Mutating a nanobody against a peptidoglycan recognition protein

The surface covered by this nanobody combines the face of a helix with a neighbouring strand and loop, and offers a mixture of acidic and hydrophobic side chains. It belongs to a peptidoglycan recognition protein family member from the Terrabacteria group. All structures and effects on binding described here come from computation, and none has been measured.

Target sequence: GVSPNRSDRQGNVRLFIVHHYAGTQDPESAWKRSMSSNDRSVSPNYQVNADGSVFEIVPPDRFRAWTTGTIDHQAVTCETQNTSGAPTWGISRESHEAIAHLIAWAAQRYGFPIQRGQVDDGNVVEVPG

Starting nanobody: QVQLVESGGGLVQAGGSLRLSCAVSGRFFSLFNMGWFRQAPGKEREFVAGIRRSGTTSYVADSAKGRFTISRDNAKNSVYLQMDSLKPEDTALYYCAASVIYRPSSPLPERLVHYWGQGTQVTVSS

Predicted starting complex, target first:
Amino acid sequence: GVSPNRSDRQGNVRLFIVHHYAGTQDPESAWKRSMSSNDRSVSPNYQVNADGSVFEIVPPDRFRAWTTGTIDHQAVTCETQNTSGAPTWGISRESHEAIAHLIAWAAQRYGFPIQRGQVDDGNVVEVPG
Amino acid sequence: QVQLVESGGGLVQAGGSLRLSCAVSGRFFSLFNMGWFRQAPGKEREFVAGIRRSGTTSYVADSAKGRFTISRDNAKNSVYLQMDSLKPEDTALYYCAASVIYRPSSPLPERLVHYWGQGTQVTVSS
Repeated sequence: GVSPNRSDRQGNVRLFIVHHYAGTQDPESAWKRSMSSNDRSVSPNYQVNADGSVFEIVPPDRFRAWTTGTIDHQAVTCETQNTSGAPTWGISRESHEAIAHLIAWAAQRYGFPIQRGQVDDGNVVEVPG
Repeated sequence: QVQLVESGGGLVQAGGSLRLSCAVSGRFFSLFNMGWFRQAPGKEREFVAGIRRSGTTSYVADSAKGRFTISRDNAKNSVYLQMDSLKPEDTALYYCAASVIYRPSSPLPERLVHYWGQGTQVTVSS
């Protein structure tokens, strides 16, 4: 199914946002939390696990996820599992490679250039945990 | 860069068998869920079979269940489609497809495919 933590998309996708999960929670537990309604009510479009596997939580064409706020209307977002906690917030090589494929896919699908930056001056934005 | 190269297509009589292969270039094969699609003349491209990156789960479309088997060999960066009991309606251009995105309990939708091969022709004569 599709996560209930979603809204109808009201805007055009121009961004890919990489959000760190800020933790090492196992993939199944993270998936279950994103797929359920709870007091945090959060979700990504894609969950990227440390082994490089990727789960679709909220399909991005029709829906925005609940990752970073109203800017999500313009974004495909992912949450990526960390391999270590603060201050390093490590990301595995496998995750990096999977995210690169997701960025390329999204940029092609939605027609935006692959330019790292912030929300106001780029198309690929990383939000560390 | 990722390239998918299909091989093993050809002409076969109804009731026969073919084995398609898809070689995937580069270091990224272990990240990909893989699939086979096909397109007959005048028809839309349709899902045939899919296999997860782990190799522990595969999917086969209803039209091919019991006849087609998908497998992968991570050491050879290859995916295979064994097609048995072939019928004239299996005639199509067969495409290998790759995606990092996993969907539980469903075939790989075309919208999530990151990379396509150029296809290999399968022709089944009556």

Residues are numbered sequentially along each chain, without an antibody numbering scheme. Each variant is built on and compared with the baseline, the best design so far.

1. R53P, in CDR2, is predicted to impair binding severely. The binder's Arg53 forms a salt bridge with target Asp51 and hydrogen-bonds to its backbone. Proline can do neither and may also distort the loop. The variant yields no reliable model of the complex.

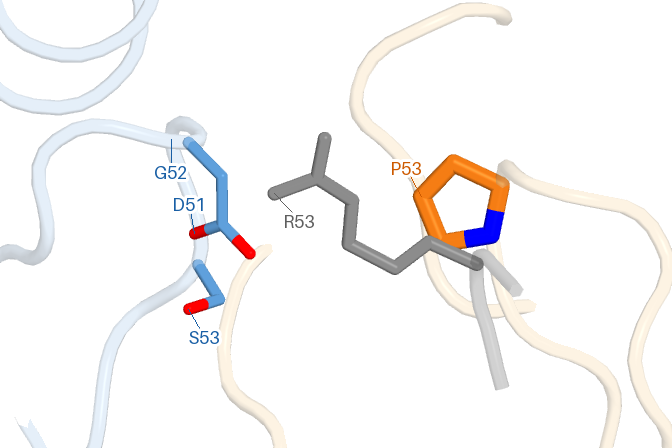
R53P beside target Asp51, Gly52 and Ser53, with the old side chain gray, the new one orange and target residues blue. Only one of the repeated predictions is pictured each time, with dashes for its possible hydrogen bonds; only those that persist from model to model count as bonds in the text.

2. Y102S, in CDR3, comes out behind in the prediction. The binder's Tyr102 makes a main-chain hydrogen bond with target Val54 and rests its ring against Phe55. Serine keeps the bond but loses the packing, apparently with nothing to compensate.

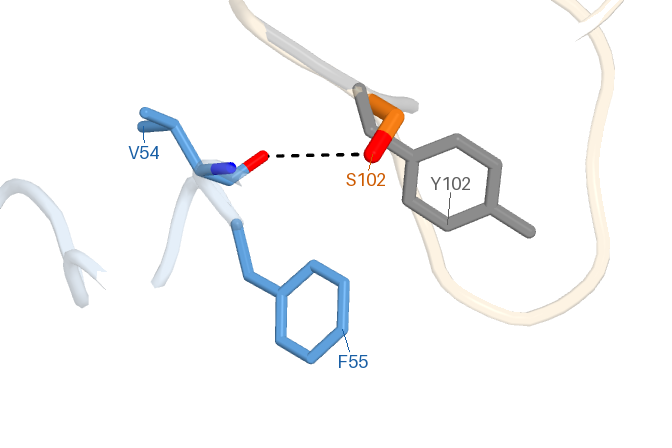
Y102S near target Val54 and Phe55.

3. L31F, in CDR1, is expected to reduce affinity sharply. The binder's Leu31 fits against target Gly52, Glu94 and Glu97, between loop-side strand and helix. With phenylalanine, no dependable binding arrangement emerges, perhaps because the rigid ring is too bulky for this space.

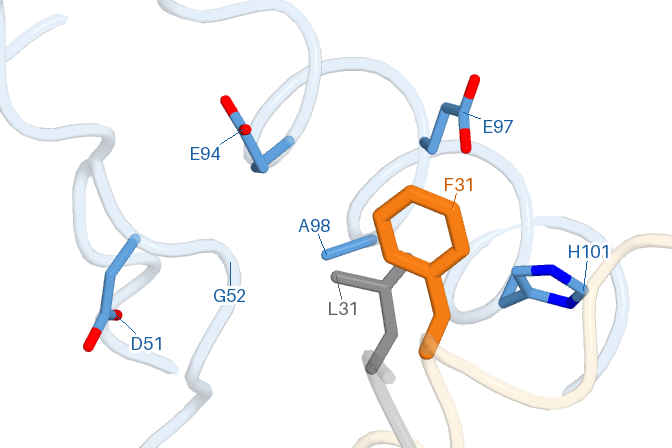
L31F among target Gly52, Glu94 and Glu97.

4. With F28Y, in CDR1, predicted binding is greatly reduced. Both rings lie against target Glu97 and His101, so the contacts do not explain the loss. The added hydroxyl may be costly to bury without a partner.

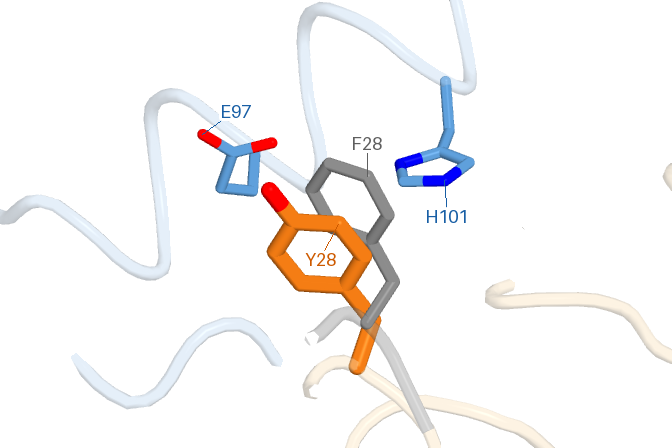
F28Y beside target Glu97 and His101.

5. R53L is predicted to impair binding. Leucine touches target Ser53 but gives up arginine's salt bridge and hydrogen bond to Asp51. Hydrophobic contact seems a poor substitute beside this acidic loop residue.

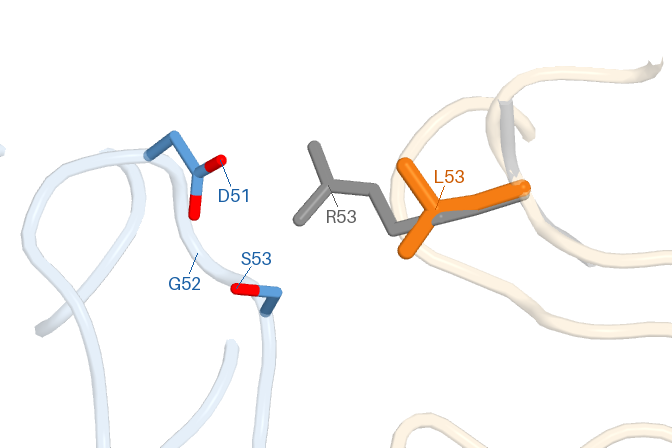
R53L near target Asp51 and Ser53.

6. R111E, in CDR3, comes out behind in the prediction. The binder's Arg111 pairs with target Glu56 and makes a backbone hydrogen bond to Trp105. Glutamate only grazes target Trp105 and Arg109, and its negative charge is probably unwelcome near Glu56.

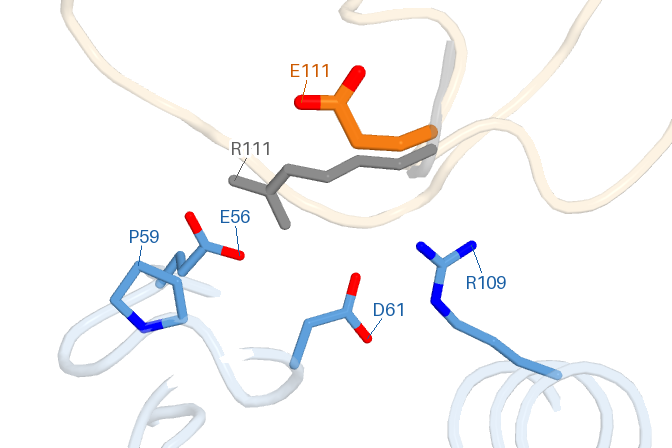
R111E with target Glu56, Asp61 and Arg109.

7. L31N is expected to reduce affinity. Asparagine gains a hydrogen bond to target Glu97 but loses leucine's packing on Gly52, Glu94 and Glu97. Together with L31F, this suggests that the site suits a medium-sized aliphatic group. Even glutamates offer nonpolar stems to pack against.

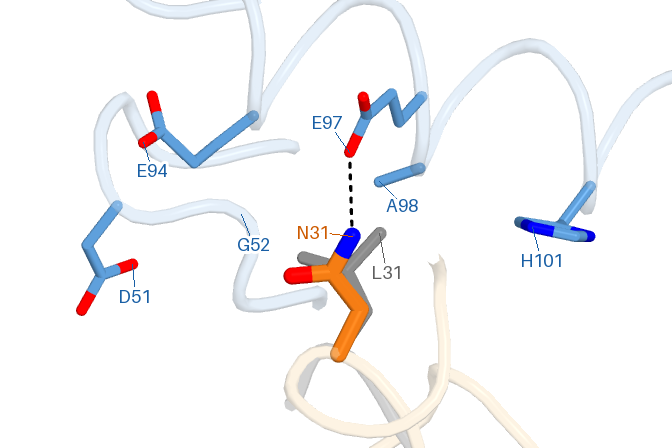
L31N among target Gly52, Glu94 and Glu97.

8. P104A, in CDR3, is predicted to improve binding and joins the baseline. Neither proline nor alanine touches the target consistently, so direct contacts cannot explain the gain. Releasing proline's backbone constraint may let the loop settle more favorably.

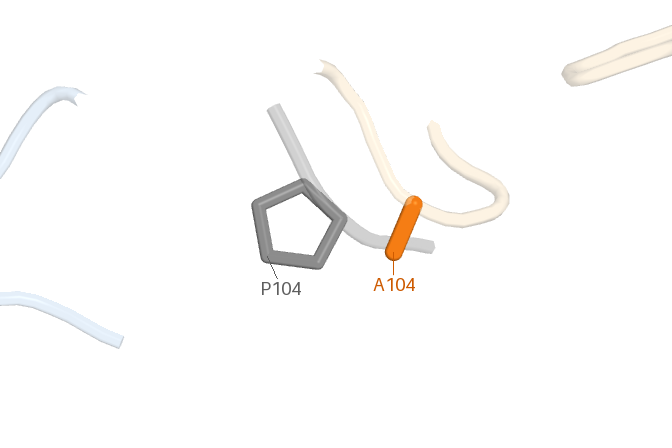
P104A, with no target residue close enough to draw.

9. With R111I, predicted binding is reduced. Isoleucine retains the backbone hydrogen bond to target Trp105 and packs against Arg109, but cannot pair with Glu56. Gains elsewhere, including a renewed salt bridge from binder Arg53 to target Asp51, do not make up the difference. Both replacements of Arg111 point to the value of its positive charge.

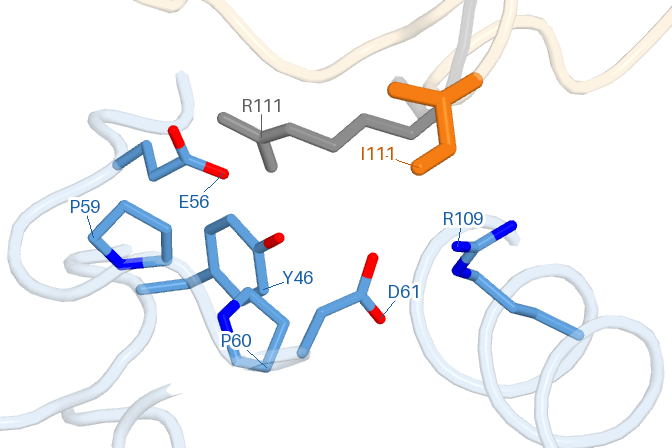
R111I with target Tyr46, Glu56 and Arg109.

10. H114F, in CDR3, is expected to enhance affinity and is carried forward. The binder's histidine contacts only target Trp105, whereas phenylalanine spans His101, Leu102 and Trp105. A nonpolar ring plausibly suits this hydrophobic stretch of helix better. Elsewhere, binder Val100 and Ile101 let go of target Leu102, binder Arg53 regains its salt bridge to Asp51, and both Arg53 and Tyr102 meet target Ser53.

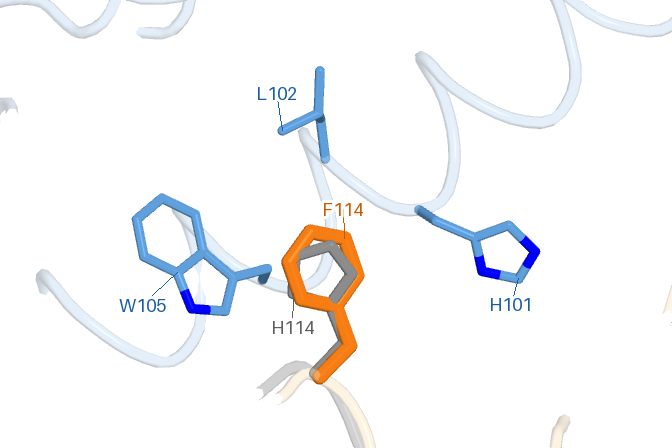
H114F against target His101, Leu102 and Trp105.

11. F114Y comes out behind in the prediction. The ring keeps target Trp105 but leaves His101 and Leu102 for Ala104 and Gln108, and binder Arg53 loses its salt bridge. The hydroxyl probably fits poorly in the site that phenylalanine fills.

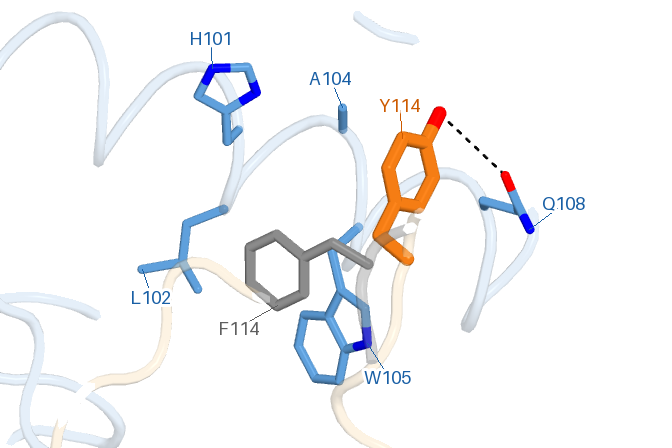
F114Y with target His101, Leu102, Ala104, Trp105 and Gln108.

12. Y115N, in CDR3, is predicted to impair binding greatly. The binder's Tyr115 both packs against target His101 and hydrogen-bonds to it. Asparagine, presumably too short, makes no lasting contact. Binder Phe114 also loses target Leu102, although binder Val100 regains it.

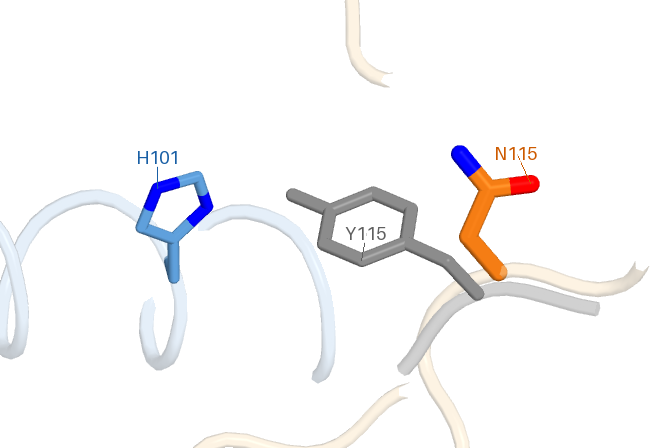
Y115N near target His101.

13. Y115P is expected to reduce affinity drastically. Proline has neither the ring nor the hydroxyl of tyrosine to offer target His101, and it restricts the backbone. The complex can no longer be modelled with confidence.

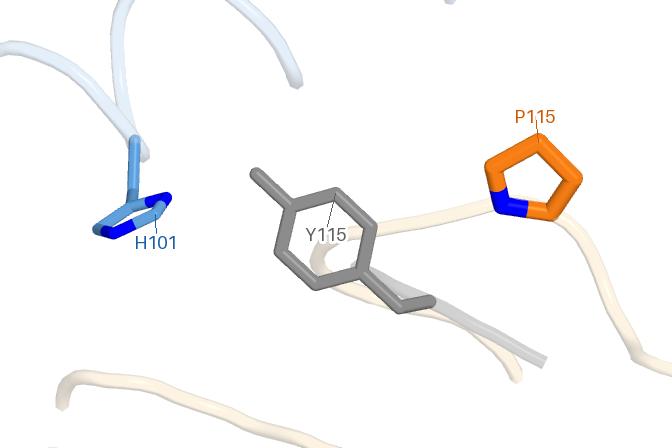
Y115P near target His101, with the variant laid onto the baseline's pose.

14. With F32Y, in CDR1, predicted binding is strongly reduced. The ring still meets target His101, but neighbouring binder Leu31 loses Gly52 and Glu94, and binder Phe28 loses target Arg93. Making room for the hydroxyl may displace CDR1.

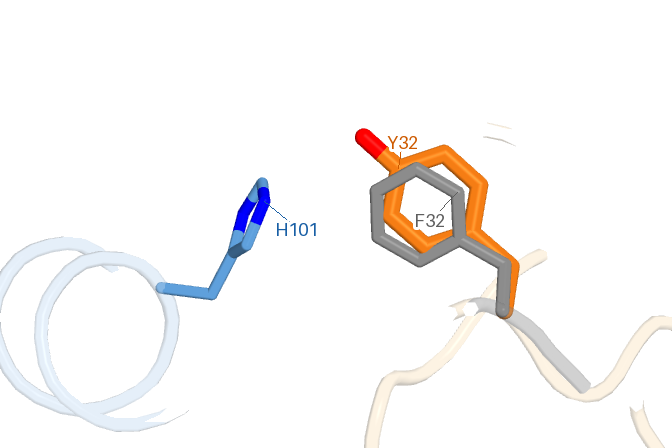
F32Y beside target His101.

15. Y102E comes out ahead in the prediction and enters the baseline. Glutamate preserves the main-chain bond to target Val54 and the contact with Ser53. It gives up Phe55, while binder Arg53 loses its salt bridge and its contact with target Ser53. These changes do not account for the gain. Serine also lost Phe55, on an earlier baseline, and fared worse, so the ring appears dispensable while side-chain length or charge may matter.

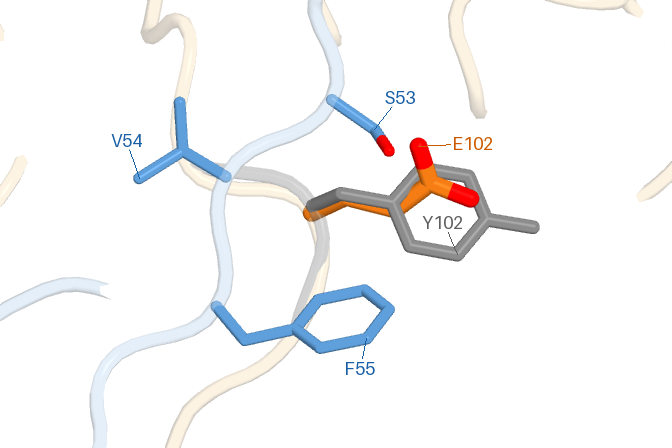
Y102E along target Ser53, Val54 and Phe55.

16. V113W, in CDR3, is predicted to impair binding. Like valine, the larger tryptophan merely brushes target Trp105. Among other shifts, binder Arg103 trades its salt bridge with target Glu28 for one with Glu56 and loses its packing on target Trp31. The added bulk seems to rearrange the loop without adding useful contact of its own.

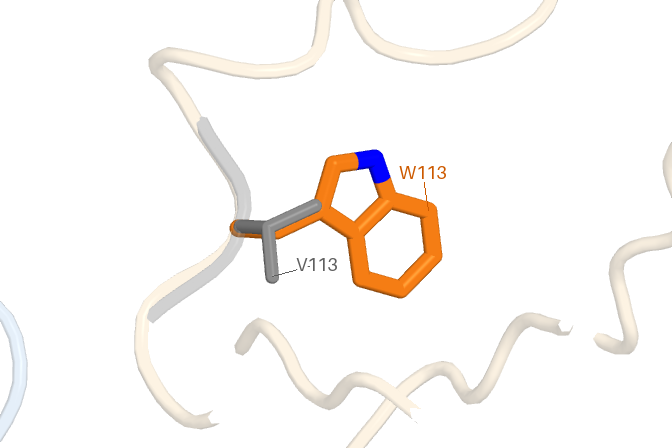
V113W, with no target residue close enough to draw.

17. With S106R, in CDR3, predicted binding is essentially unchanged, and the baseline keeps serine. Neither side chain engages the target steadily, though binder Glu102 slips off target Ser53. The added charge apparently finds no partner.

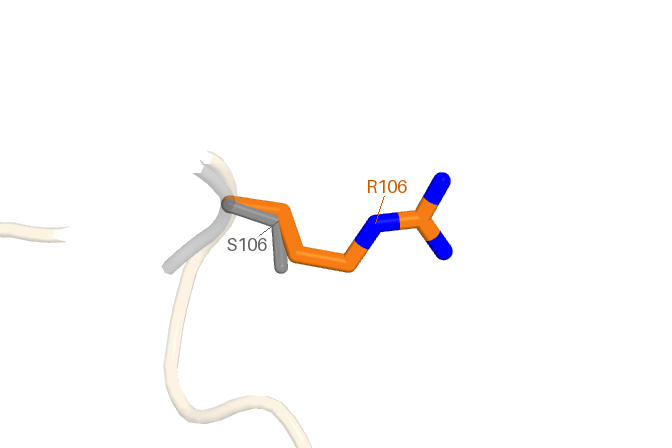
S106R, with no target residue close enough to draw.

The best design is P104A+H114F+Y102E. It comes out far ahead of the starting nanobody in the prediction, and its interface is modelled with confidence.

Final nanobody: QVQLVESGGGLVQAGGSLRLSCAVSGRFFSLFNMGWFRQAPGKEREFVAGIRRSGTTSYVADSAKGRFTISRDNAKNSVYLQMDSLKPEDTALYYCAASVIERASSPLPERLVFYWGQGTQVTVSS

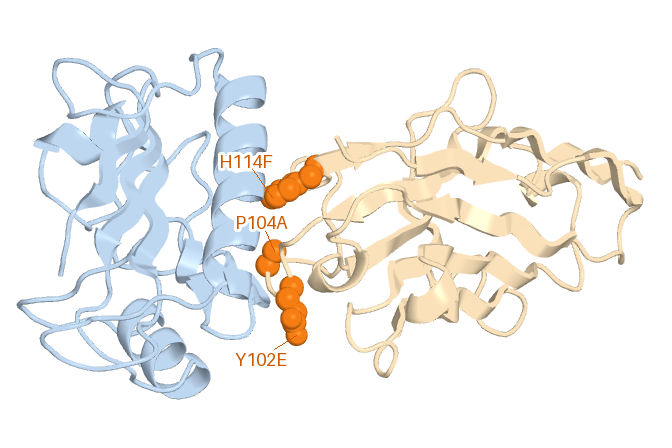
The final complex, with the target pale blue, the binder pale orange and the side chains that differ from the start as orange spheres.

On the target's helix, the predictions favor closely fitted hydrophobic side chains. Binder Phe28 and Leu31 cover Glu97, with Leu31 also reaching Glu94. Binder Phe32, Phe114 and Tyr115 gather around target His101, and Phe114 extends to Leu102 and Trp105. Tyrosine is preferred at binder position 115, where it hydrogen-bonds, but is best avoided at 28, 32 and 114. Position 31 favors leucine over either a ring or an amide.

Along the target's strand, the predictions favor main-chain pairing of binder Glu102 and Arg103 with Val54, flanked by the packing of binder Val100 and Ile101. Glutamate is the best residue tried at binder position 102, and alanine is preferred to proline at 104, though neither preference has a clear explanation.

Around the target's acidic residues, the predictions favor keeping arginines: binder Arg53 at the backbone of Asp51 and Arg111 at Glu56. Binder Arg103, never mutated here, similarly pairs with target Glu28. Proline at binder positions 53 or 115, serine at 102 and tryptophan at 113 are disfavored, and arginine at 106 brings no predicted benefit.